The target was a HipA domain-containing protein from Gammaproteobacteria.

Target sequence: MSAPKNGGITPVPHCFMMQVGQVKALAVERFDRRYAADRSWIMRLPQEDFCQVLNVPSARKYESHGGPGITDIMKTLLGSATPEQDRYLFMKSQVLFWLLAATDGHAKNFSVFIEPEGRFRLTPFYDILSMYPAFGGRGLHPRDAKLAMGLTATKGKKYAIEQIFPRHFYQTAKAVGFEKVQMEMILNEMASSLDEVISAVRQQLPDTFPAQIADSILDGLSTRAQRLTR

Starting binder sequence: EFEFDDDEPYDLFVIILAKNKKNGKVRFFFADLKGIKNKDELIEKIKKIVKKIKKEFDDDDDDYPYHIVVIDPKNHKPILQLKADDLDF

Structure prediction before any mutation:
């Protein structure tokens, strides 16, 4: 829902949108400096998605098809220019994908900027699409909705959005060496900010935006967020 | 200023990254090193990996300036950052 390319929906989780805006502003500013600092070359700010980073063909972008998962990405981000920030943002995005029923968060949905001196860091998130408008009626049943990357559970991985609870995020954090306190901060931040985010999104939507789509997403978000506290 | 502990060996994670100077193509390589006892052993194993990469994947050594980050996954932090050009092969 904060995917700029989708045009008609701009969901505004207060913390998610500000962090995406901050990362985009920083990327543009650093790109401009690289132009100025290297007068002999025009340097573009290159990006590599996580299938490219991990040398996995695009045909296997989904974890269920052998593509990268949360563990692979979190391990790689230990080597980023800002490992604590990038790992925090990536784990936060997984909570967001779950809250939004965003089922297409495969490895090509996440990228790194390649910076001078062999550094890299997580890009802003893109192409986040909620499935809530497709639920019900003759559409998809919510119990059939699955994340593209599974969370660590006691027996293998959990993909089904209706079977995911906070304990699975804690188990995933443990599996990837992400501090429990930081995972707790993410979950509490999401739980405490949600009503404010929903109100902000309703105020910022254009009058021409289909209300039925917006309501399905915002109501779904509100309902699923009740699990963050239970 | 990471120091190896005399009492136990380390299992380390290595990321090797280069961007081609001519065409901008990016390469990432990953290695898990087990039982590393000291910095000299770590450096020698990194040299071997870089030599293997250059033999298998490089048309020209100067086109890919390799950068290396060594991570202690138990502590979840980088412990060493190197340029292949600074190593004595």
């Amino acid at each position: 829902m904060s995917a700029p390319k989708n045009g008609g929906i701009t969901p505004v989780p207060h913390c998610f949108m500000m962090q995406v805006g901050q990362v985009k502003a920083l990327a543009v500013e650093r790109f401009d400096r690289r132009y100025a600092a290297d007068r002999s070359w025009i340097m573009r700010l290159p990006q590599e998605d996580f299938c490219q980073v991990l040398n996995v063909p695009s045909a296997r972008k989904y974890e269920s098809h052998g593509g990268p998962g949360i563990t692979d990405i979190m391990k790689t981000l230990l080597g980023s220019a800002t490992p604590e920030q990038d790992r925090y943002l990536f784990m936060k995005s997984q909570v967001l994908f779950w809250l939004l029923a965003a089922t297409d968060g495969h490895a090509k949905n996440f990228s790194v900027f390649i910076e001078p001196e062999g550094r890299f860091r997580l890009t802003p998130f893109y192409d986040i699409l909620s499935m809530y408008p497709a639920f019900g009626g003759r559409g998809l049943h919510p119990r059939d909705a699955k994340l593209a990357m599974g969370l660590t559970a006691t027996k293998g991985k959990k993909y089904a959005i209706e079977q995911i609870f906070p304990r699975h995020f804690y188990q995933t954090a443990k599996a990837v060496g992400f501090e429990k306190v930081q995972m707790e901060m993410i979950l509490n931040e999401m739980a405490s900010s949600l009503d404010e985010v929903i109100s902000a999104v309703r105020q910022q939507l254009p009058d021409t935006f289909p209300a039925q789509i917006a309501d399905s997403i915002l109501d779904g978000l509100s309902t699923r967020a009740q699990r963050l506290t239970r | 200023e990471f120091e190896f502990d005399d009492d136990e060996p380390y299992d380390l994670f290595v990321i090797i990254l280069a961007k081609n100077k001519k065409n901008g193509k990016v390469r990432f390589f990953f290695a898990d090193l087990k039982g590393i006892k000291n910095k000299d052993e770590l450096i020698e194993k990194i040299k071997k990996i870089v030599k293997k990469i250059k033999k298998e994947f490089d048309d020209d050594d100067d086109d890919y300036p390799y950068h290396i980050v060594v991570i202690d996954p138990k502590n979840h932090k980088p412990i060493l950052q190197l340029k292949a050009d600074d190593l004595d092969f």

All structures and binding effects described here came from computational prediction, not laboratory measurement.

## Variant 1: F30L

Making F30L in the starting binder, the first incumbent, lowered predicted binding. Phe30, on the binder's second strand, had rested against the target's helical residues Val53, Leu54 and Thr76. With leucine, the binder could not be placed reliably, suggesting that this largely nonpolar patch needed the ring's broader surface.

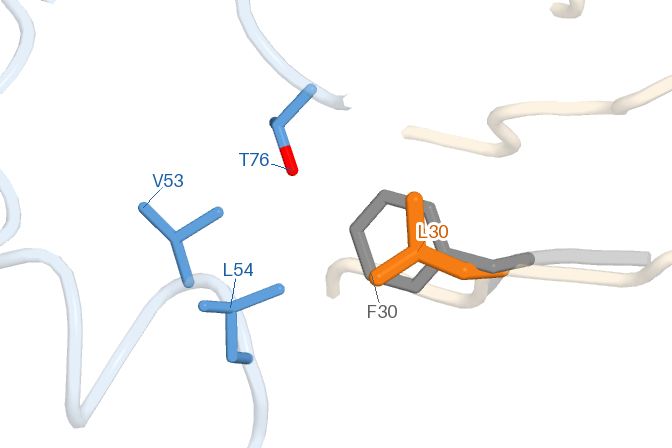
F30L beside target Val53, Leu54 and Thr76, with the old side chain gray, the new one orange and target residues blue. Here and below, any dashes link polar atoms that lie close in one sampled model; the text follows the consensus of the predictions, so the two can differ.

## Variant 2: I71K

Consider I71K, which greatly worsened predicted binding. Ile71, on the binder's third strand, had made a hydrophobic contact with target Leu78. The variant's placement was uncertain, but a charged lysine was probably a poor partner for that leucine.

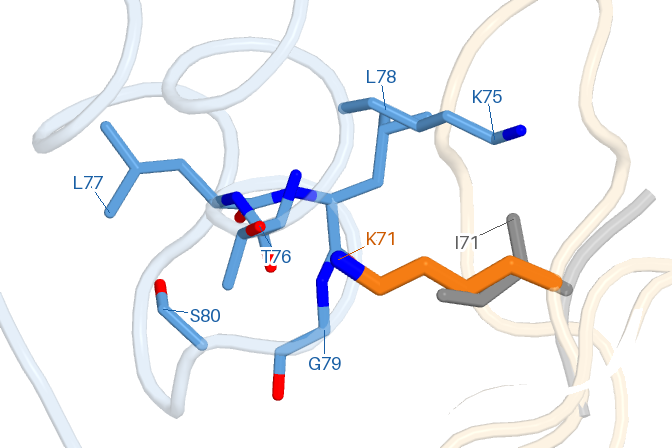
I71K, overlaid on the earlier design's pose, near target Leu78 and Gly79.

## Variant 3: H76Y

In this binder, H76Y sharply reduced predicted binding. His76, on the binder's fourth strand, had lain against target Leu78 and Gly177. No dependable binding arrangement emerged with tyrosine, whose larger ring may not have fitted there.

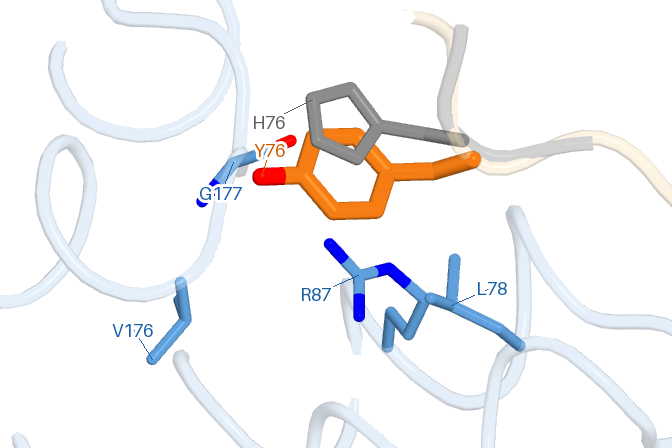
H76Y, overlaid on the earlier design's pose, near target Leu78, Val176 and Gly177.

## Variant 4: K25R

With K25R, the binder was predicted to hold the target more tightly, and this variant became the incumbent. Neither side chain at this second-strand position touched the target consistently. Elsewhere, binder Val69 gained contact with target Gly79, and binder His76 with target Val176. Binder Val26 lost target Glu48, while binder His67 lost its packing and hydrogen bond with target Glu117. These mixed shifts did not explain the gain.

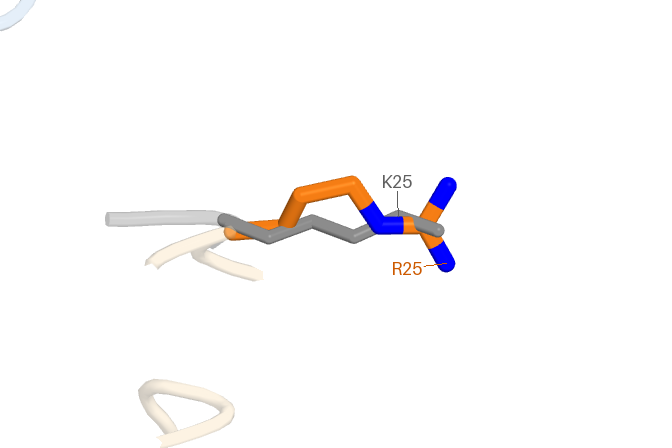
K25R, with no target residue close enough to be drawn.

## Variant 5: V26A, P65L and H76S

Combining V26A, P65L and H76S gave higher predicted affinity, and all three were carried forward. On the binder's second strand, Ala26 kept valine's contact with target Ile114 and added a backbone hydrogen bond to target Glu48. Binder Ser76 traded histidine's packing against target Leu78, Val176 and Gly177 for a hydrogen bond to the Gly177 backbone. Third-strand position 65 made no lasting contact before or after.

Binder Arg25 also formed a salt bridge with target Glu48, and binder Lys19 reached target Ile114. Smaller side chains may have allowed a closer approach, but no single change could be credited.

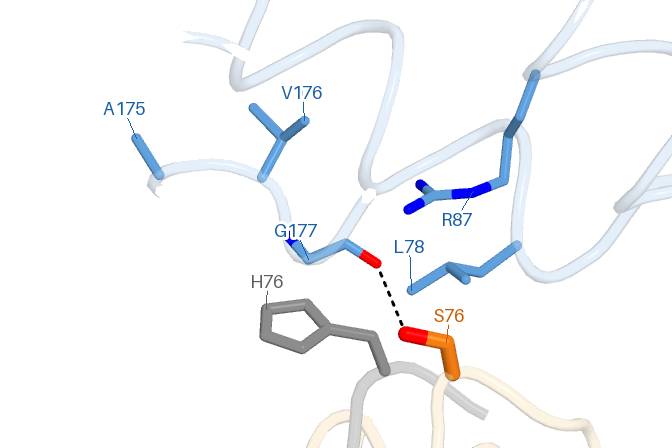
H76S near target Leu78, Val176 and Gly177.

## Variant 6: F13R

Making F13R sent predicted binding steeply down. Phe13, on the binder's first strand, had leaned on target Lys75. Arginine hardly reached that lysine, and the salt bridge from binder Asp32 to it disappeared. The ring had probably supported the lysine's hydrocarbon stem, whereas arginine brought a competing positive charge.

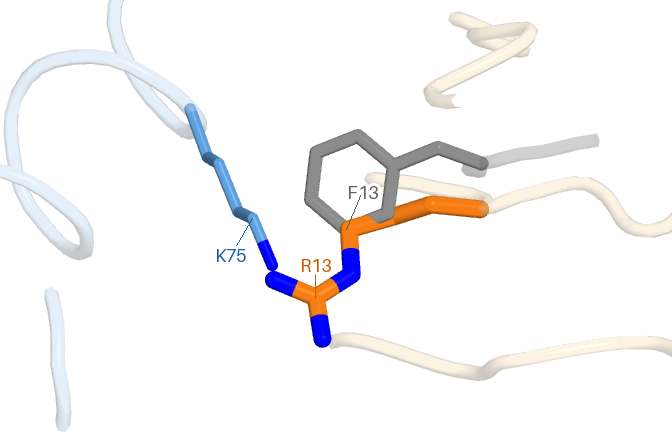
F13R beside target Lys75.

## Variant 7: I15L, K19Y and R25K

Consider I15L, K19Y and R25K, which together left predicted binding far weaker. On the binder's first strand, Ile15 had touched target Thr76, while Lys19 had contacted target Ile114 and hydrogen-bonded to the backbone of target Glu115. Binder Arg25 had paired with target Glu48. Tyrosine could hardly copy lysine's flexible reach, but with three changes and an uncertain complex, the cause remained open.

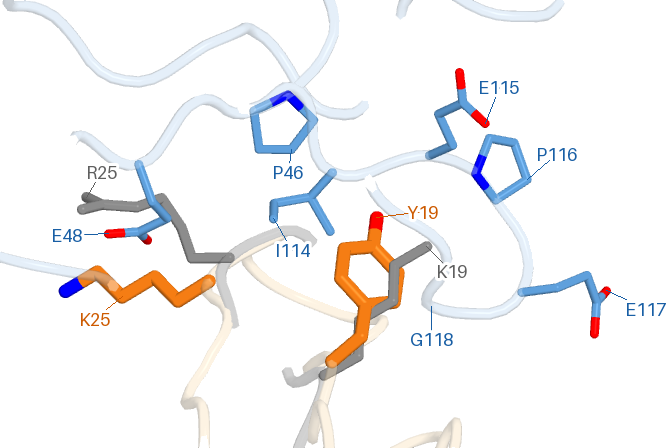
K19Y and R25K near target Pro46, Glu48, Ile114 and Glu115.

## Variant 8: K54I

In this binder, K54I did not appreciably alter predicted binding and was not kept. Position 54, in the binder's helix, had no regular target contact with either side chain, which probably explained the tolerance. Binder Arg25 and Ile71 gained packing against target Glu48 and Gly79, respectively, while binder Leu17 lost target Phe120.

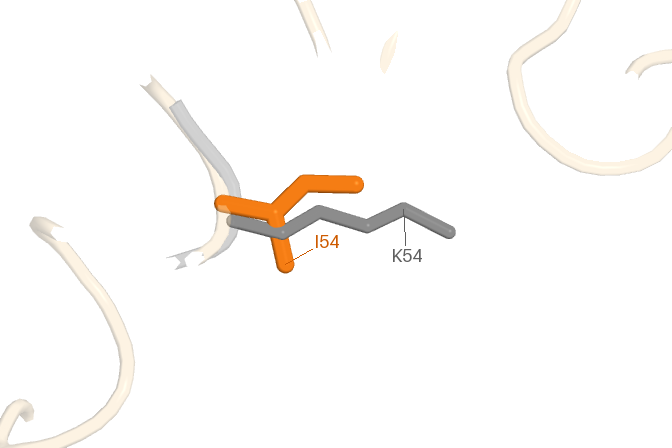
K54I, with no target residue close enough to be drawn.

## Variant 9: R25K

With R25K alone, the binder was predicted to bind much like the incumbent, so arginine stayed. Lysine only grazed target Glu48, giving up the salt bridge. Binder Lys19 gained a hydrogen bond to the backbone of target Pro116, and binder Leu65 met target Glu117, perhaps compensating.

Arginine's earlier advantage therefore seemed to depend on the surrounding sequence. The result also pointed toward I15L, K19Y or the combination as the trouble in variant 7.

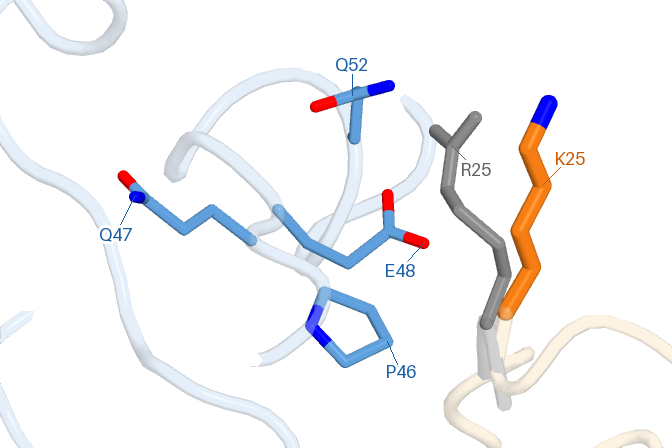
R25K near target Pro46, Glu48 and Gln52.

## Variant 10: R25I

The R25I variant had predicted affinity similar to the incumbent's and was not adopted. Isoleucine scarcely touched target Glu48 and could form no salt bridge, while binder Lys19 again bonded to the backbone of target Pro116. Even the positive charge at binder position 25 appeared dispensable.

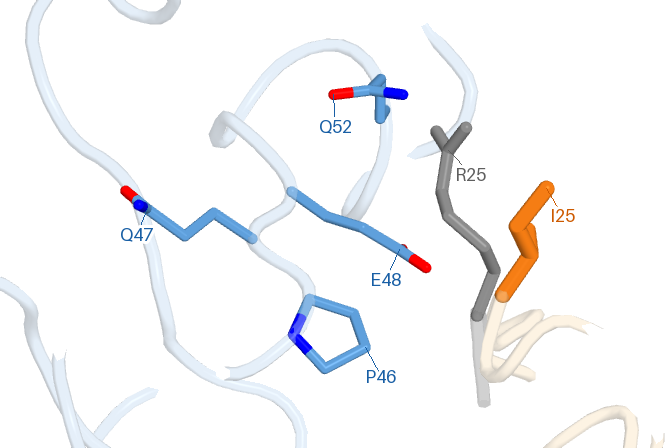
R25I near target Pro46, Glu48 and Gln52.

## Variant 11: L17I, F28Y and I71K

Making L17I, F28Y and I71K together caused a large fall in predicted binding. The binder's first-strand Leu17 had covered target Gly118 and Phe120, and its second-strand Phe28 had nestled among target Val53, Ile114 and Phe120. No trustworthy placement remained. A tyrosine hydroxyl might have been costly in that oily patch, but I71K, which replaced the binder's contact residue for target Leu78, had already been damaging alone and could have sufficed.

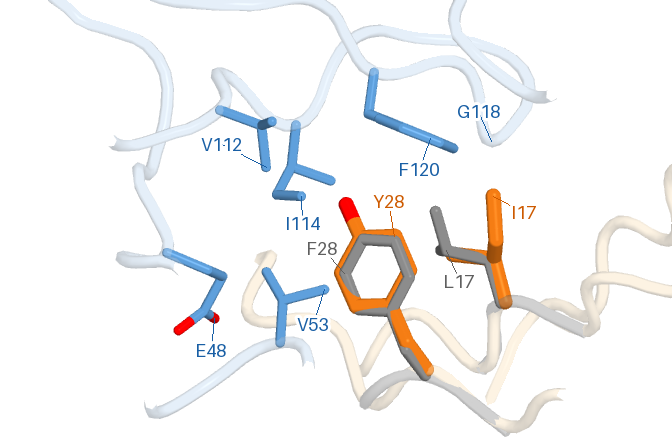
F28Y and L17I, overlaid on the earlier design's pose, near target Val53, Ile114, Gly118 and Phe120.

## Variant 12: F30I

Consider F30I, which worsened predicted binding severely. Isoleucine barely reached target Val53, Leu54 and Thr76, all formerly covered by the ring. A new contact between binder Ile15 and target Phe120 did not make up the loss. Together with F30L, this suggested that hydrophobicity was insufficient here without phenylalanine's size and shape.

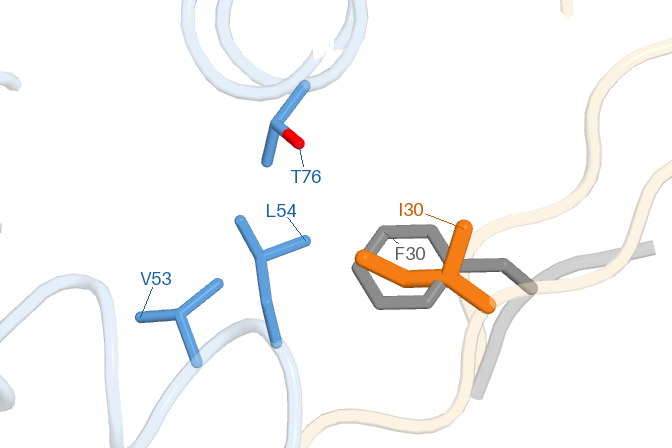
F30I beside target Val53, Leu54 and Thr76.

## Variant 13: R25Y

In this binder, R25Y reduced predicted binding. Tyrosine replaced the salt bridge with packing against target Pro46 and Glu48. Since lysine and isoleucine had lost that bridge harmlessly, the bulky ring was the likelier problem, despite its added contact.

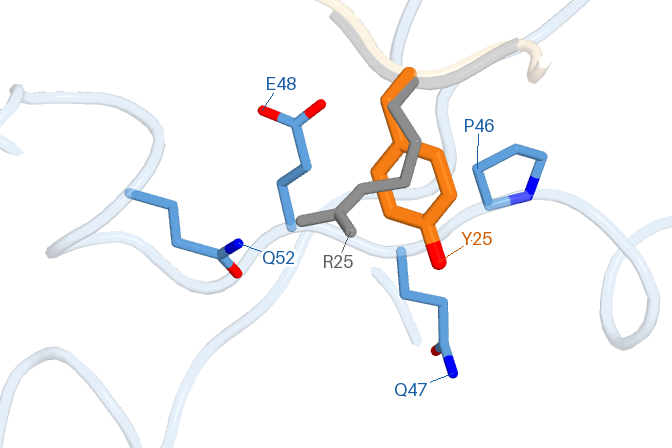
R25Y near target Pro46, Glu48 and Gln52.

## Variant 14: K19L, F28L and S76D

With K19L, F28L and S76D, the binder was predicted to hold the target far more loosely, and its position became uncertain. Leucine could not supply binder Lys19's side-chain hydrogen bond to target Glu115, and offered less surface than binder Phe28 to target Val53, Ile114 and Phe120. Aspartate put a charge where binder Ser76 had bonded to the backbone of target Gly177. Any of these could have contributed.

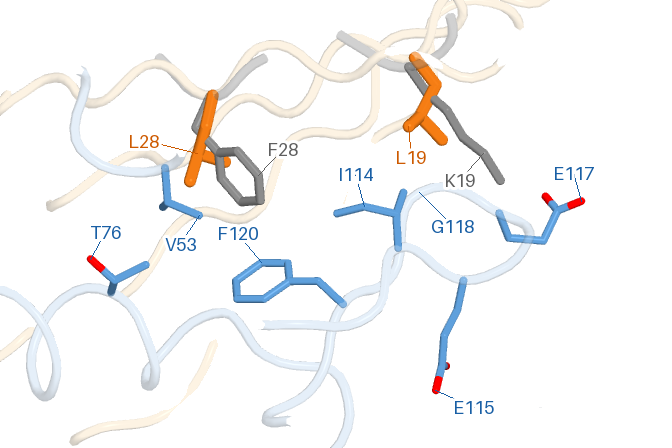
F28L and K19L, overlaid on the earlier design's pose, near target Val53, Ile114, Glu115 and Phe120.

## Variant 15: K19I, R25A and I71E

The variant carrying K19I, R25A and I71E had much lower predicted affinity. The changes removed the binder side chains that had bonded to target Glu115 and Glu48, and again put a charge in place of target Leu78's nonpolar partner. Positions 19 and 71 looked more suspect than the fairly tolerant position 25, but the complex was too uncertain to tell.

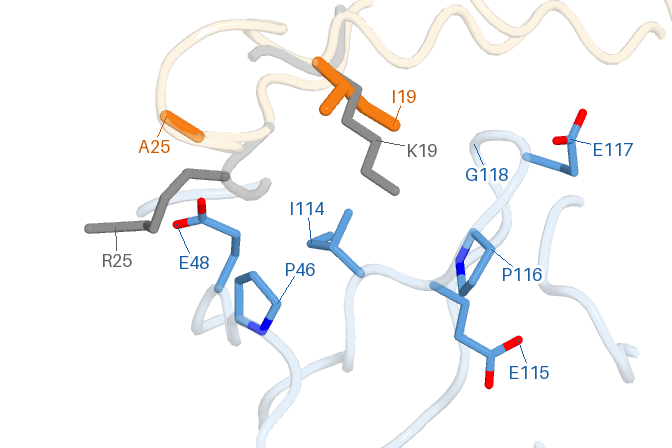
K19I and R25A, overlaid on the earlier design's pose, near target Glu48, Ile114 and Glu115.

## Variant 16: N23E

Making N23E lowered predicted binding greatly. Asn23, in a binder loop, had just brushed target Pro46. Glutamate made no persistent contact, and binder Arg25 lost its bridge to target Glu48. That bridge had been dispensable before, so the contacts left the drop unexplained. The new charge may have disturbed the loop or been repelled by acidic target residues.

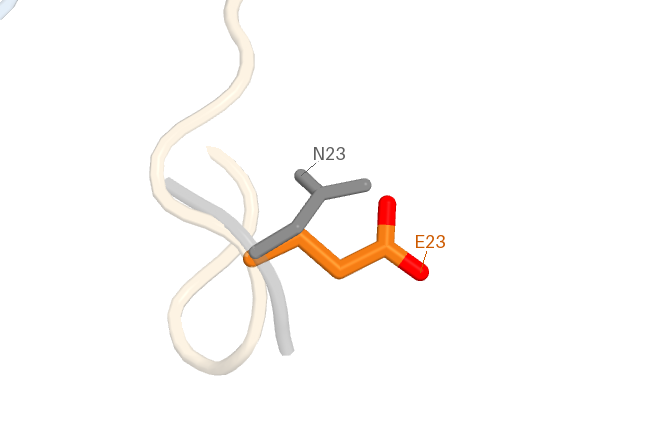
N23E, with no target residue close enough to be drawn.

## Variant 17: F13W

Consider F13W, which weakened predicted binding by a wide margin. Tryptophan kept the contact with target Lys75 and added target Leu78. However, binder Phe30 lost target Val53, and binder Asp32 lost its salt bridge to target Lys75. The larger ring seemed to gain its contact by displacing others.

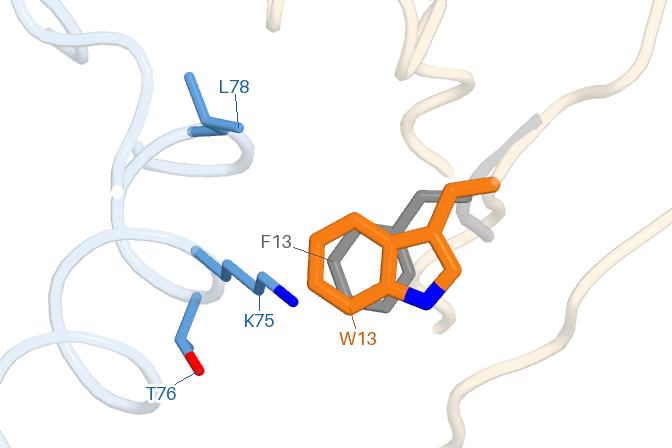
F13W beside target Lys75, Thr76 and Leu78.

## Variant 18: H67R

In this binder, H67R boosted predicted binding and gave a new incumbent. Third-strand His67 had by then regained its hydrogen bond to the backbone of target Glu117 and lay against target Gly118. Arginine preserved both and extended to target Arg119, while binder Leu65 gained contact with target Glu117. The extra packing apparently outweighed any repulsion between the two arginines.

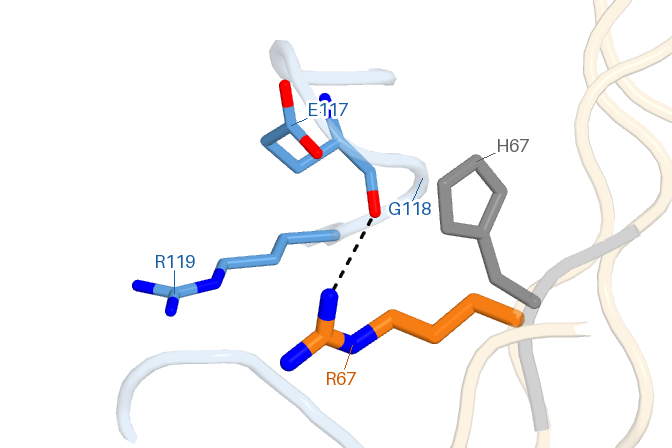
H67R beside target Glu117, Gly118 and Arg119.

## What the predictions favored

The best design carried K25R, V26A, P65L, H67R and H76S. It was predicted to bind far better than the start, with a confidently modelled interface.

Final binder sequence: EFEFDDDEPYDLFVIILAKNKKNGRARFFFADLKGIKNKDELIEKIKKIVKKIKKEFDDDDDDYLYRIVVIDPKNSKPILQLKADDLDF

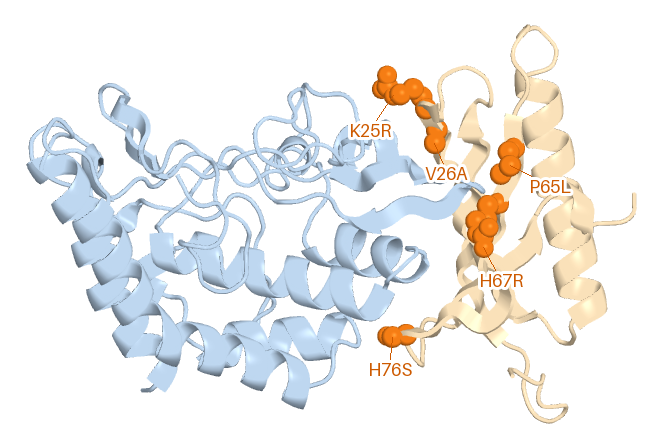
The final complex, with the target pale blue, the binder pale orange and side chains that differ from the start shown as orange spheres.

The predictions favored a binder sheet with a closely fitted nonpolar center. Phenylalanine suited binder position 30, against target Val53, Leu54 and Thr76, and position 13, against target Lys75. Binder Ile71 supplied an oily partner for target Leu78. Binder Ile15, Leu17 and Phe28 covered target Thr76, Gly118, Phe120, Val53 and Ile114, though none was changed alone.

Around that center, the favored design used long, basic binder side chains, Lys19 and Arg67, to reach the backbone of target Glu115 and Glu117. Binder Asp32 and Lys83 formed salt bridges with target Lys75 and Glu117, respectively. Small residues at binder positions 26 and 76 fitted beside target Glu48 and Gly177, although they were tested only as part of a group. Binder position 25 accepted arginine, lysine or isoleucine.

On the binder, the predictions argued against smaller aliphatic residues at 30, arginine or tryptophan at 13, charge at 71, glutamate at 23, and tyrosine at 25 or 76.